# Fitting a helical minibinder to a CBS domain protein

A surface that mixes oily and polar side chains poses a chemical problem: a binder must cover the hydrophobic parts without leaving charges or hydrogen-bonding groups buried and unpaired. The target here, a CBS domain-containing protein from a Saprospiraceae bacterium, offered such a surface to a 63-residue minibinder. All structures and changes in binding were computed, and none was confirmed by measurement.

Target sequence: MNVNAPVSDYMSYPPYSVQPEDPLKLAQELFLEHQIHHLLVTEDEQLRGILSYGDLLYLLNRMDNDGFEAYRNQVRLKNYKVNEIMSSQVITLQKDEPLLNALNLFLEKRINALPIMDGDKLVGIITTRDIIKNLVKAAAVKTAS

Starting binder: MSPAERFAPLYLRELDRKWRRALRKARRSGSPGDLAIARYLYAVLSEIRRSLRAAGIYFEGDQ

Modelled complex:
């Protein structure tokens, strides 16, 4: 990986997204279907927040002190909206920023995903899982050589 | 090591610390919810370690 290359060279696009008023059930379905851990929250093509699989787990397991956990979780998934558990203070990068800036933010801010912007337009996402996948891919190419 | 390769051991160390904290919380509380968080972090950590090891990428303190 070239850490001086634009972050857009390593980002996933288009990013999976949901809207603030969407039920958490939709978010759960997207996490599972696409095997992803982060969803961007958009409204009128504007970035409003980010939702992680960990945020969903925290809600679903909060106050799990009775025998009705499965039923309660189904009610929570249908009745809670994305904007009730999303993070609305989102750190972003511009598409032309070097990959090194993403690596530093992941470590310094202890975050796992960064929306990638082109001016005001959301164009992608980069995650810590993307970094690991690229390291694995680069090592496989060297071994095959 | 490349700068990206230096990222992986630092990230793994941070993730391991987060998992161990979650595990201690779960042991103290006995809560199924706290256990679910600890299990999730362990699964993520294990997936990353397994993927890196399969690619021949090893770090100090890597088990």
């Amino acid at each position: 990986m070239n850490v001086n290359a634009p972050v857009s060279d390593y980002m996933s696009y288009p990013p999976y997204s949901v809207q603030p008023e969407d039920p958490l059930k939709l978010a759960q379905e997207l996490f599972l279907e696409h095997q992803i851990h982060h969803l961007l929250v958009t409204e009128d093509e504007q970035l409003r927040g980010i939702l992680s699989y960990g945020d969903l787990l925290y809600l679903l397991n909060r106050m799990d002190n009775d025998g009705f956990e499965a039923y309660r979780n189904q009610v929570r998934l249908k009745n809670y909206k994305v904007n009730e558990i999303m993070s609305s203070q989102v750190i972003t990068l511009q598409k032309d920023e070097p990959l090194l800036n993403a690596l530093n933010l992941f470590l310094e801010k202890r975050i796992n995903a960064l929306p990638i912007m082109d001016g005001d337009k959301l164009v992608g996402i980069i995650t810590t899982r993307d970094i690991i996948k690229n390291l694995v891919k680069a090592a496989a190419v060297k071994t095959a050589s | 090591m490349s700068p990206a390769e230096r990222f992986a051991p630092l990230y793994l160390r941070e993730l391991d610390r987060k998992w161990r904290r979650a595990l201690r919380k779960a042991r103290r509380s006995g809560s199924p919810g706290d256990l679910a968080i600890a299990r999730y972090l362990y699964a993520v950590l294990s997936e990353i370690r397994r993927s890196l090891r399969a690619a021949g990428i090893y770090f100090e303190g890597d088990q």

The binder's first helix set F7, L10 and Y11 against the target helices bearing L107 and T128. Its second helix ran from target N61 past H37 to I132 and V136. Each variant was made from the best design so far, called the parent.

## I48T

In silico, I48T raised affinity, and the variant became the parent. Threonine, on the second helix, packed against target I132 as isoleucine had, and binder Y11 now reached I132 too. The smaller side chain may have let the helices settle closer.

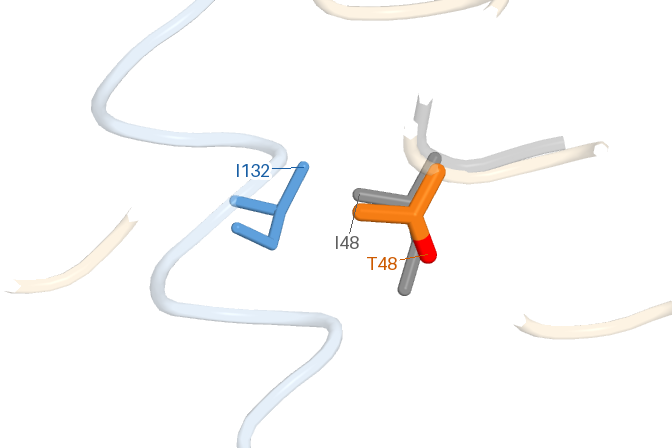
I48T beside target I132, with the old side chain in gray, the new one in orange and target residues in blue. These views use one predicted model apiece and draw its polar contacts as dashes; the text goes by what most predictions agree on, which may be fewer bonds.

## L52E

L52E seemed to hurt predicted binding badly and was dropped. Leucine, a turn further along the helix, had also packed against target I132, but the variant could not be placed reliably on the target. A carboxylate is probably too costly to bury against this hydrocarbon surface.

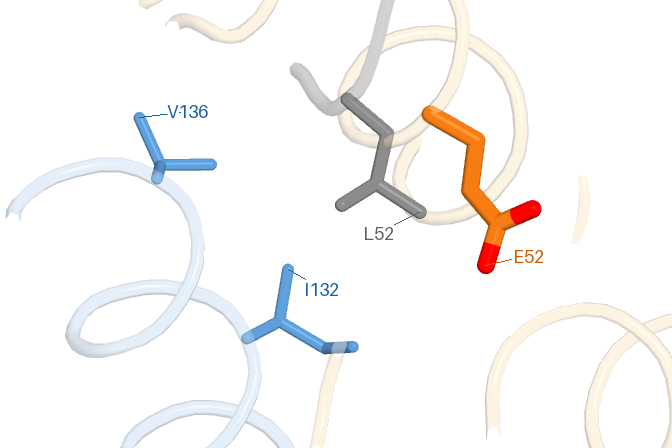
L52E laid onto the parent's pose, with target I132 and V136.

## Y40H

The Y40H variant was predicted to perform better than the parent and replaced it. Tyrosine, midway along the second helix, had hydrogen-bonded to target H37 and packed against H37, Y53 and L57. Histidine kept the packing without that bond, suggesting that a compact ring was sufficient here.

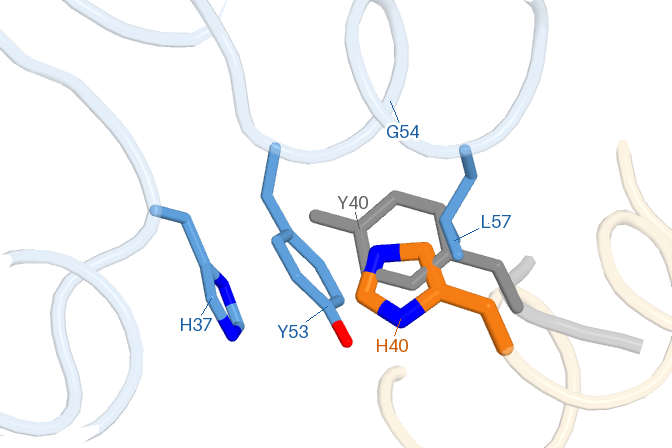
Y40H among target H37, Y53, G54 and L57.

## Y11D

Y11D brought a large loss of predicted affinity and was discarded. The first-helix tyrosine had hydrogen-bonded to target T128 and packed against T128 and I132. With aspartate, no dependable binding geometry emerged. The short, charged side chain presumably could supply neither the ring's surface nor its reach.

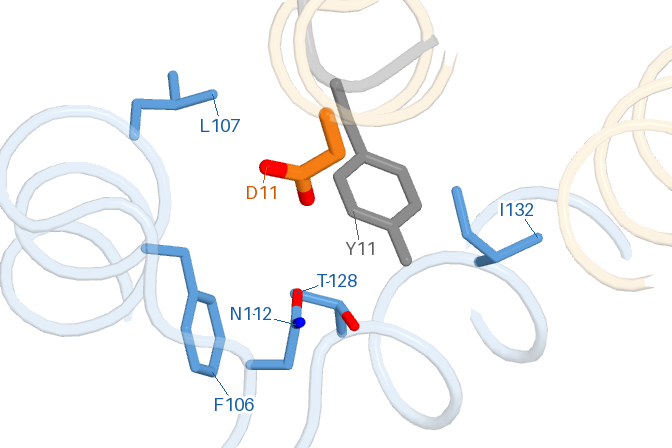
Y11D laid onto the parent's pose, with target F106, L107, N112, T128 and I132.

## P3R+L10F+P32F

With P3R+L10F+P32F, modelled target engagement fell sharply, so the parent stood. On the first helix, P3 had rested on target V3 and L100, and L10 on target L107. Binder P32 had met target N65 from the start of the second helix. The variant's placement was uncertain. Larger side chains may have crowded these sites, but no single substitution could be blamed.

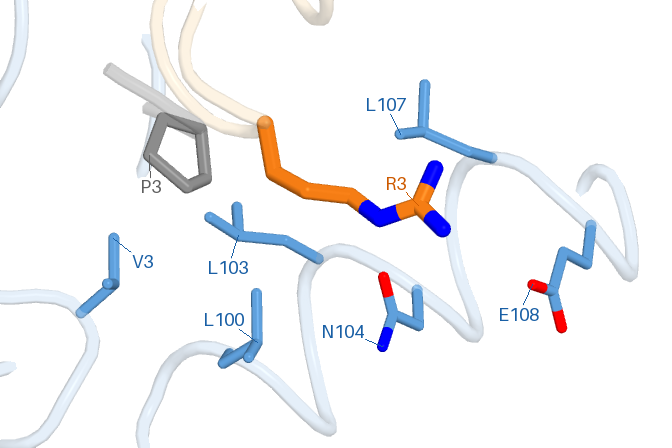
P3R near target V3, L100, L103 and L107.

## A55M

Compared with the parent, the binder carrying A55M showed a large loss of computed affinity and was set aside. Alanine, at the end of the second helix, had packed against target V136, whereas methionine left the complex without a convincing arrangement. Both are nonpolar, so lack of room was the likelier problem.

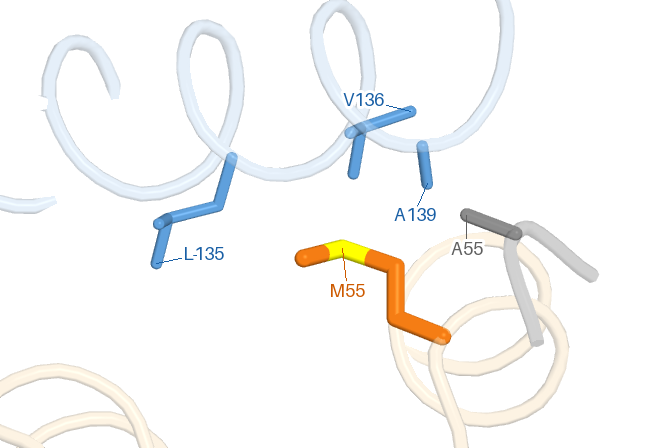
A55M facing target L135, V136 and A139.

## E14Q+G33L+I37K

In silico, E14Q+G33L+I37K lowered affinity, and it was not kept. On the first helix, position 14 traded packing on target R110 for packing on target L107 and a hydrogen bond to its backbone. On the second, L33 packed against target L60 and N61 in place of glycine's backbone hydrogen bond to N61. K37 only grazed target L57, where isoleucine had packed on Y58.

Binder S31 and D34 gained hydrogen bonds to target N61, but F7, A36 and H40 each lost some packing. The new bonds apparently did not compensate, though the substitutions' separate effects remained unknown.

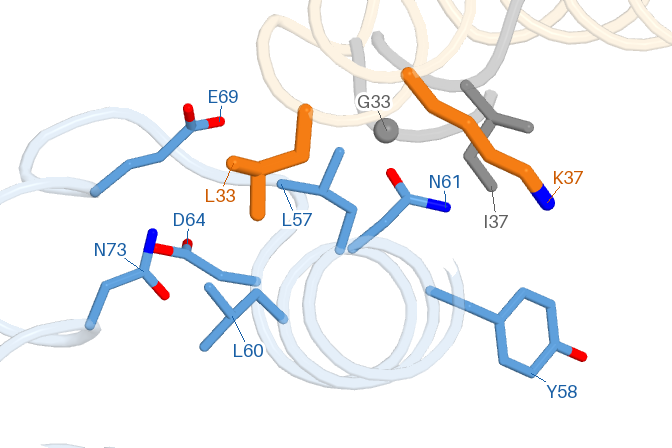
G33L and I37K near target L57, Y58, L60 and N61.

## S31R+T48S+S51A

S31R+T48S+S51A seemed to help predicted binding, and all three substitutions were carried forward. In the loop between the helices, serine had only brushed target N61 and M63. Arginine hydrogen-bonded to the backbone and side chain of target N61 and to N65, as suits a long hydrogen-bond donor among amides. Binder D34 and I37 also engaged N61.

S48 still packed on target I132, and position 51 remained marginal to target V136. A close approach of like charges, binder R17 and target R110, disappeared. The polar network was a plausible source of the gain, but no variant isolated it.

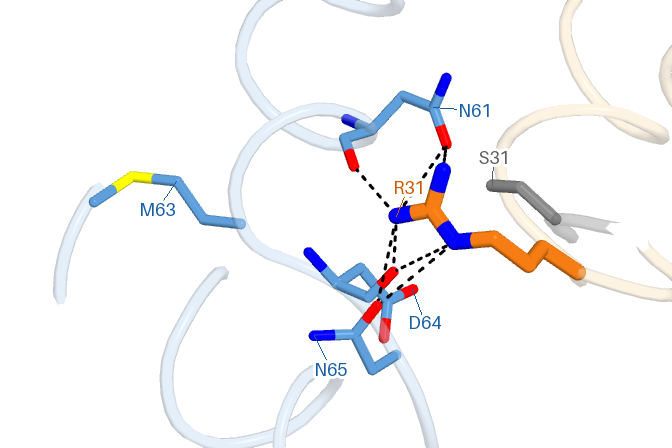
S31R with target N61, M63, D64 and N65.

## F7L

The F7L variant was predicted to perform far worse than the parent and was rejected. Phenylalanine had sat among target L103, F106, L107, T128 and I131. Leucine retained F106, L107 and I131, but the binder shifted, separating its L10 from target L107 and breaking its Y11 hydrogen bond to target T128. Filling this pocket appeared to hold the first helix in register.

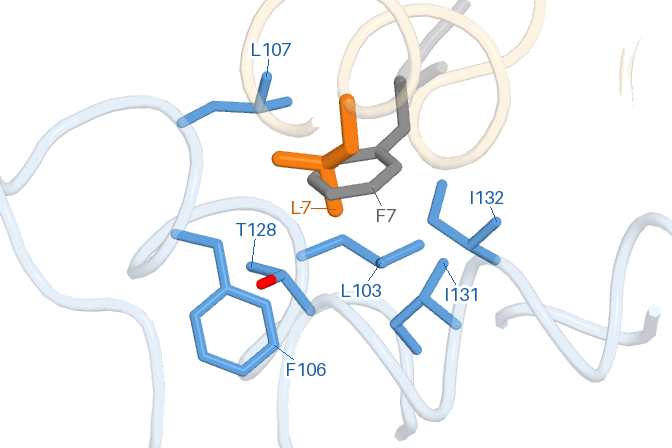
F7L among target L103, F106, L107, T128, I131 and I132.

## E14D

E14D left predicted affinity about level, and glutamate was retained. Either acid formed a salt bridge with target R110, whose flexible side chain could probably accommodate the shorter partner.

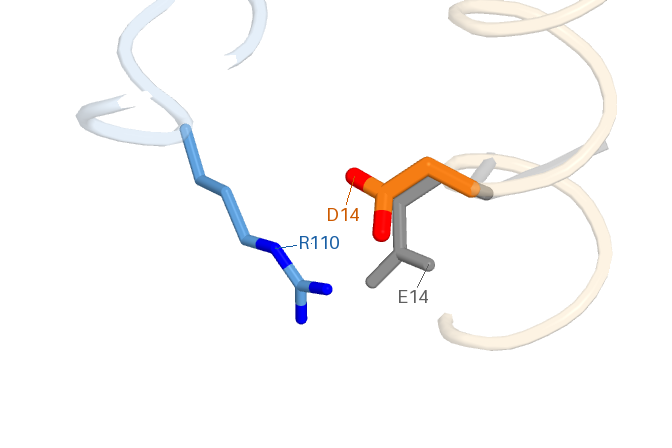
E14D opposite target R110.

## I57T

With I57T, modelled engagement was greatly reduced, and the parent stayed. Both residues packed against target A139 from the loop after the second helix, so the contacts did not explain the drop. Loss of hydrophobic surface was one possibility.

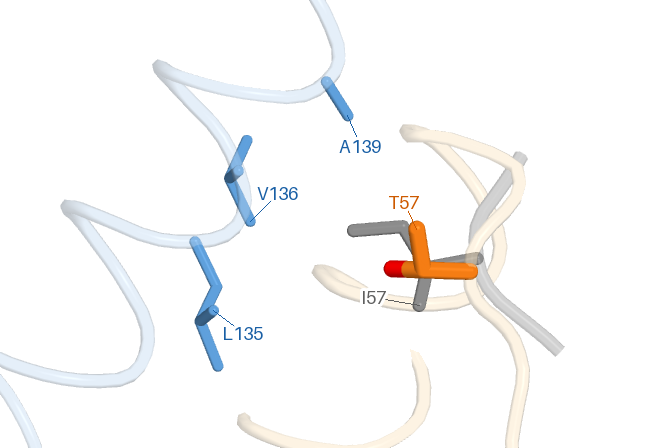
I57T beside target L135, V136 and A139.

## F7Y

The binder carrying F7Y showed a large loss of computed affinity relative to the parent and was dropped. No trustworthy complex remained. The added hydroxyl may have lacked room or a partner in the largely nonpolar pocket around target L103, F106 and I131. Together with F7L, this suggested a pocket selective for both shape and polarity.

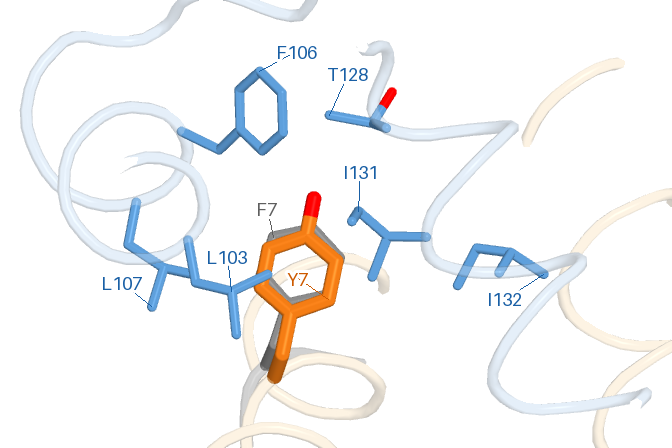
F7Y among target L103, F106, L107, T128, I131 and I132.

## L10M+Y11F+R31F

In silico, L10M+Y11F+R31F lowered affinity steeply, and it went no further. M10 kept leucine's contact with target L107. F11, lacking the hydroxyl that had bonded to target T128, moved onto target L103, F106, L107 and I131 as the binder shifted and its F7 left F106. F31 gave up the hydrogen bonds to target N61 and N65 and merely skimmed Y58. Losing polar anchors may have let the binder slide, though the blame could not be divided.

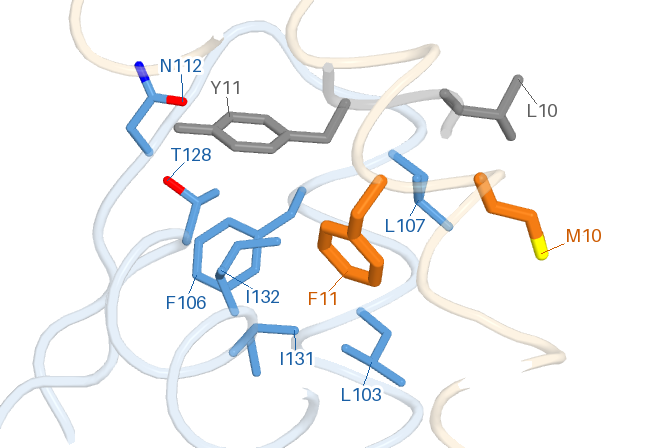
Y11F and L10M near target L103, F106, L107, T128 and I131.

## R27E

R27E seemed to hurt predicted binding severely and was discarded. Neither residue, late in the first helix, made steady contact with the target. Binder R31 lost its bond to target N65 and binder I37 its packing on target Y58, while binder I57 gained target L135. The charge reversal may have disturbed the nearby loop, but direct contacts gave no explanation.

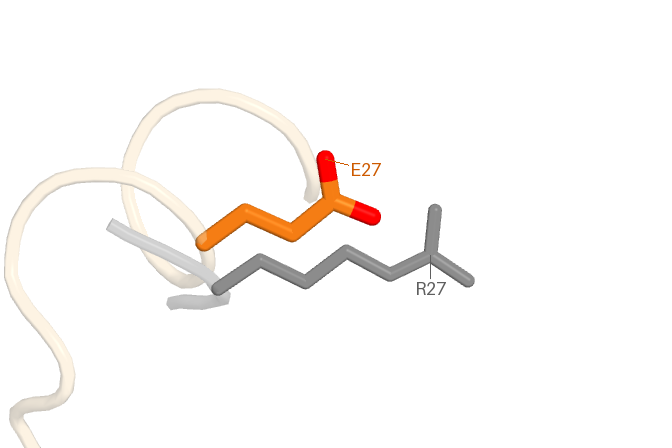
R27E, with no target residue close enough to be drawn.

## P9M

The P9M variant was predicted to outperform the parent and took its place. Neither side chain touched the target steadily. Binder A4 gained target L135, while P3 lost target L100 and Y11 lost target I132, which hardly accounted for the improvement. Proline cannot donate a backbone hydrogen bond, so replacing it may have regularized the first helix.

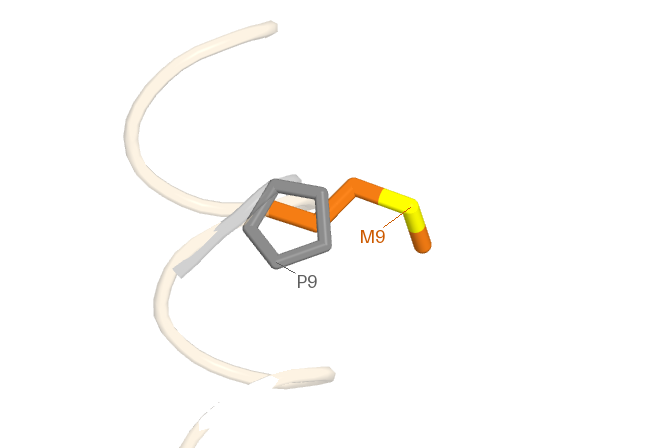
P9M, with no target residue close enough to be drawn.

## V44I

V44I gave roughly equal predicted affinity, so the parent was unchanged. On the second helix, isoleucine's extra carbon turned a glancing touch with target H37 into packing, apparently too little to matter alone.

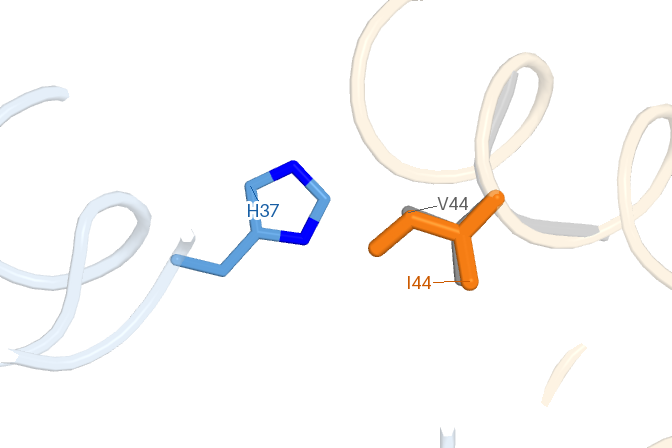
V44I beside target H37.

## D62V

With D62V, modelled engagement was comparable to the parent's, and the variant was not adopted. Neither residue, in the binder's C-terminal tail, held a steady target contact, consistent with the indifference to losing this charge.

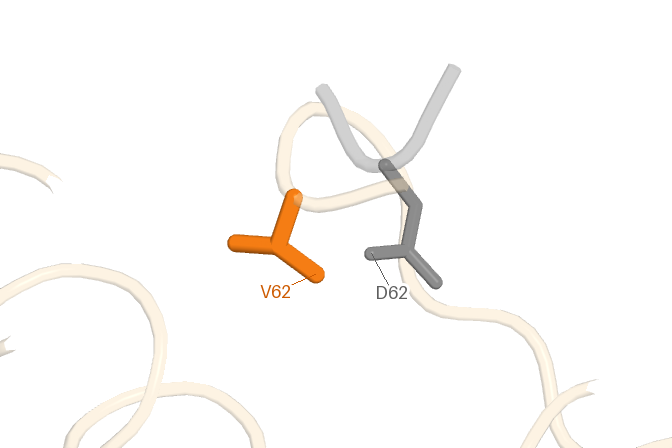
D62V, with no target residue close enough to be drawn.

## V44I+F59L+D62V

Compared with the parent, the binder carrying V44I+F59L+D62V showed a gain in computed affinity, and all three substitutions were kept. I44 again packed on target H37, while tail positions 59 and 62 had no lasting target contact before or after. V44I and D62V had each been neutral, but F59L was never tried alone, so either it or the combination could have been responsible.

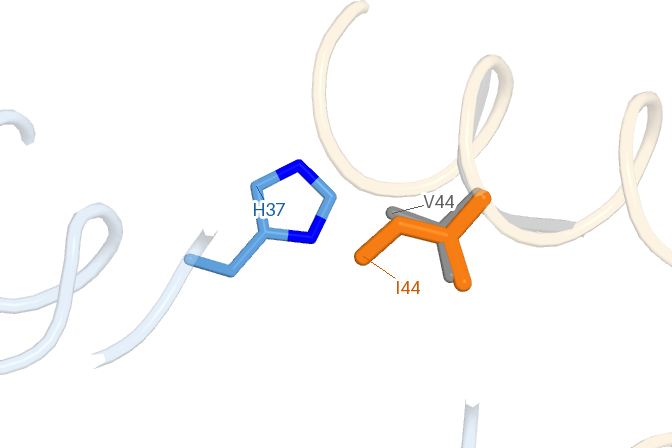
V44I in the combined variant, beside target H37.

## The resulting design

The best design carried P9M+S31R+Y40H+V44I+I48S+S51A+F59L+D62V. It was predicted to bind far better than the starting binder, with a confidently modelled interface.

Final binder: MSPAERFAMLYLRELDRKWRRALRKARRSGRPGDLAIARHLYAILSESRRALRAAGIYLEGVQ

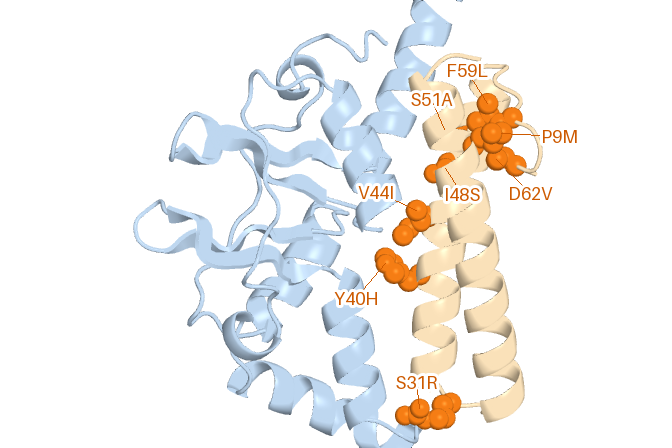
The final complex, with the target in pale blue, the binder in pale orange and side chains that differ from the start as orange spheres.

## What the predictions favored for this target

On the binder's first helix, the predictions favored phenylalanine at 7, filling the pocket formed by target L103, F106, L107, T128 and I131. Beside it they retained L10 against target L107, and Y11 with its ring and hydroxyl at target T128. Either acid served at 14, near target R110.

Along the target helix bearing I132, V136 and A139, they favored a small residue at binder position 48, leucine at 52, alanine at 55 and isoleucine at 57. Histidine at 40 suited target H37, Y53 and L57, with isoleucine acceptable at 44. The best design also paired its R31 with target N61 and N65, its D34 with target N61 and its E47 with target R129, although none of these was tested alone.

The predictions disfavored leucine or tyrosine at binder position 7, an acid at 11 or 52, methionine at 55 and threonine at 57. Positions away from the interface also counted: methionine was preferred to proline at 9, and arginine strongly preferred to glutamate at 27.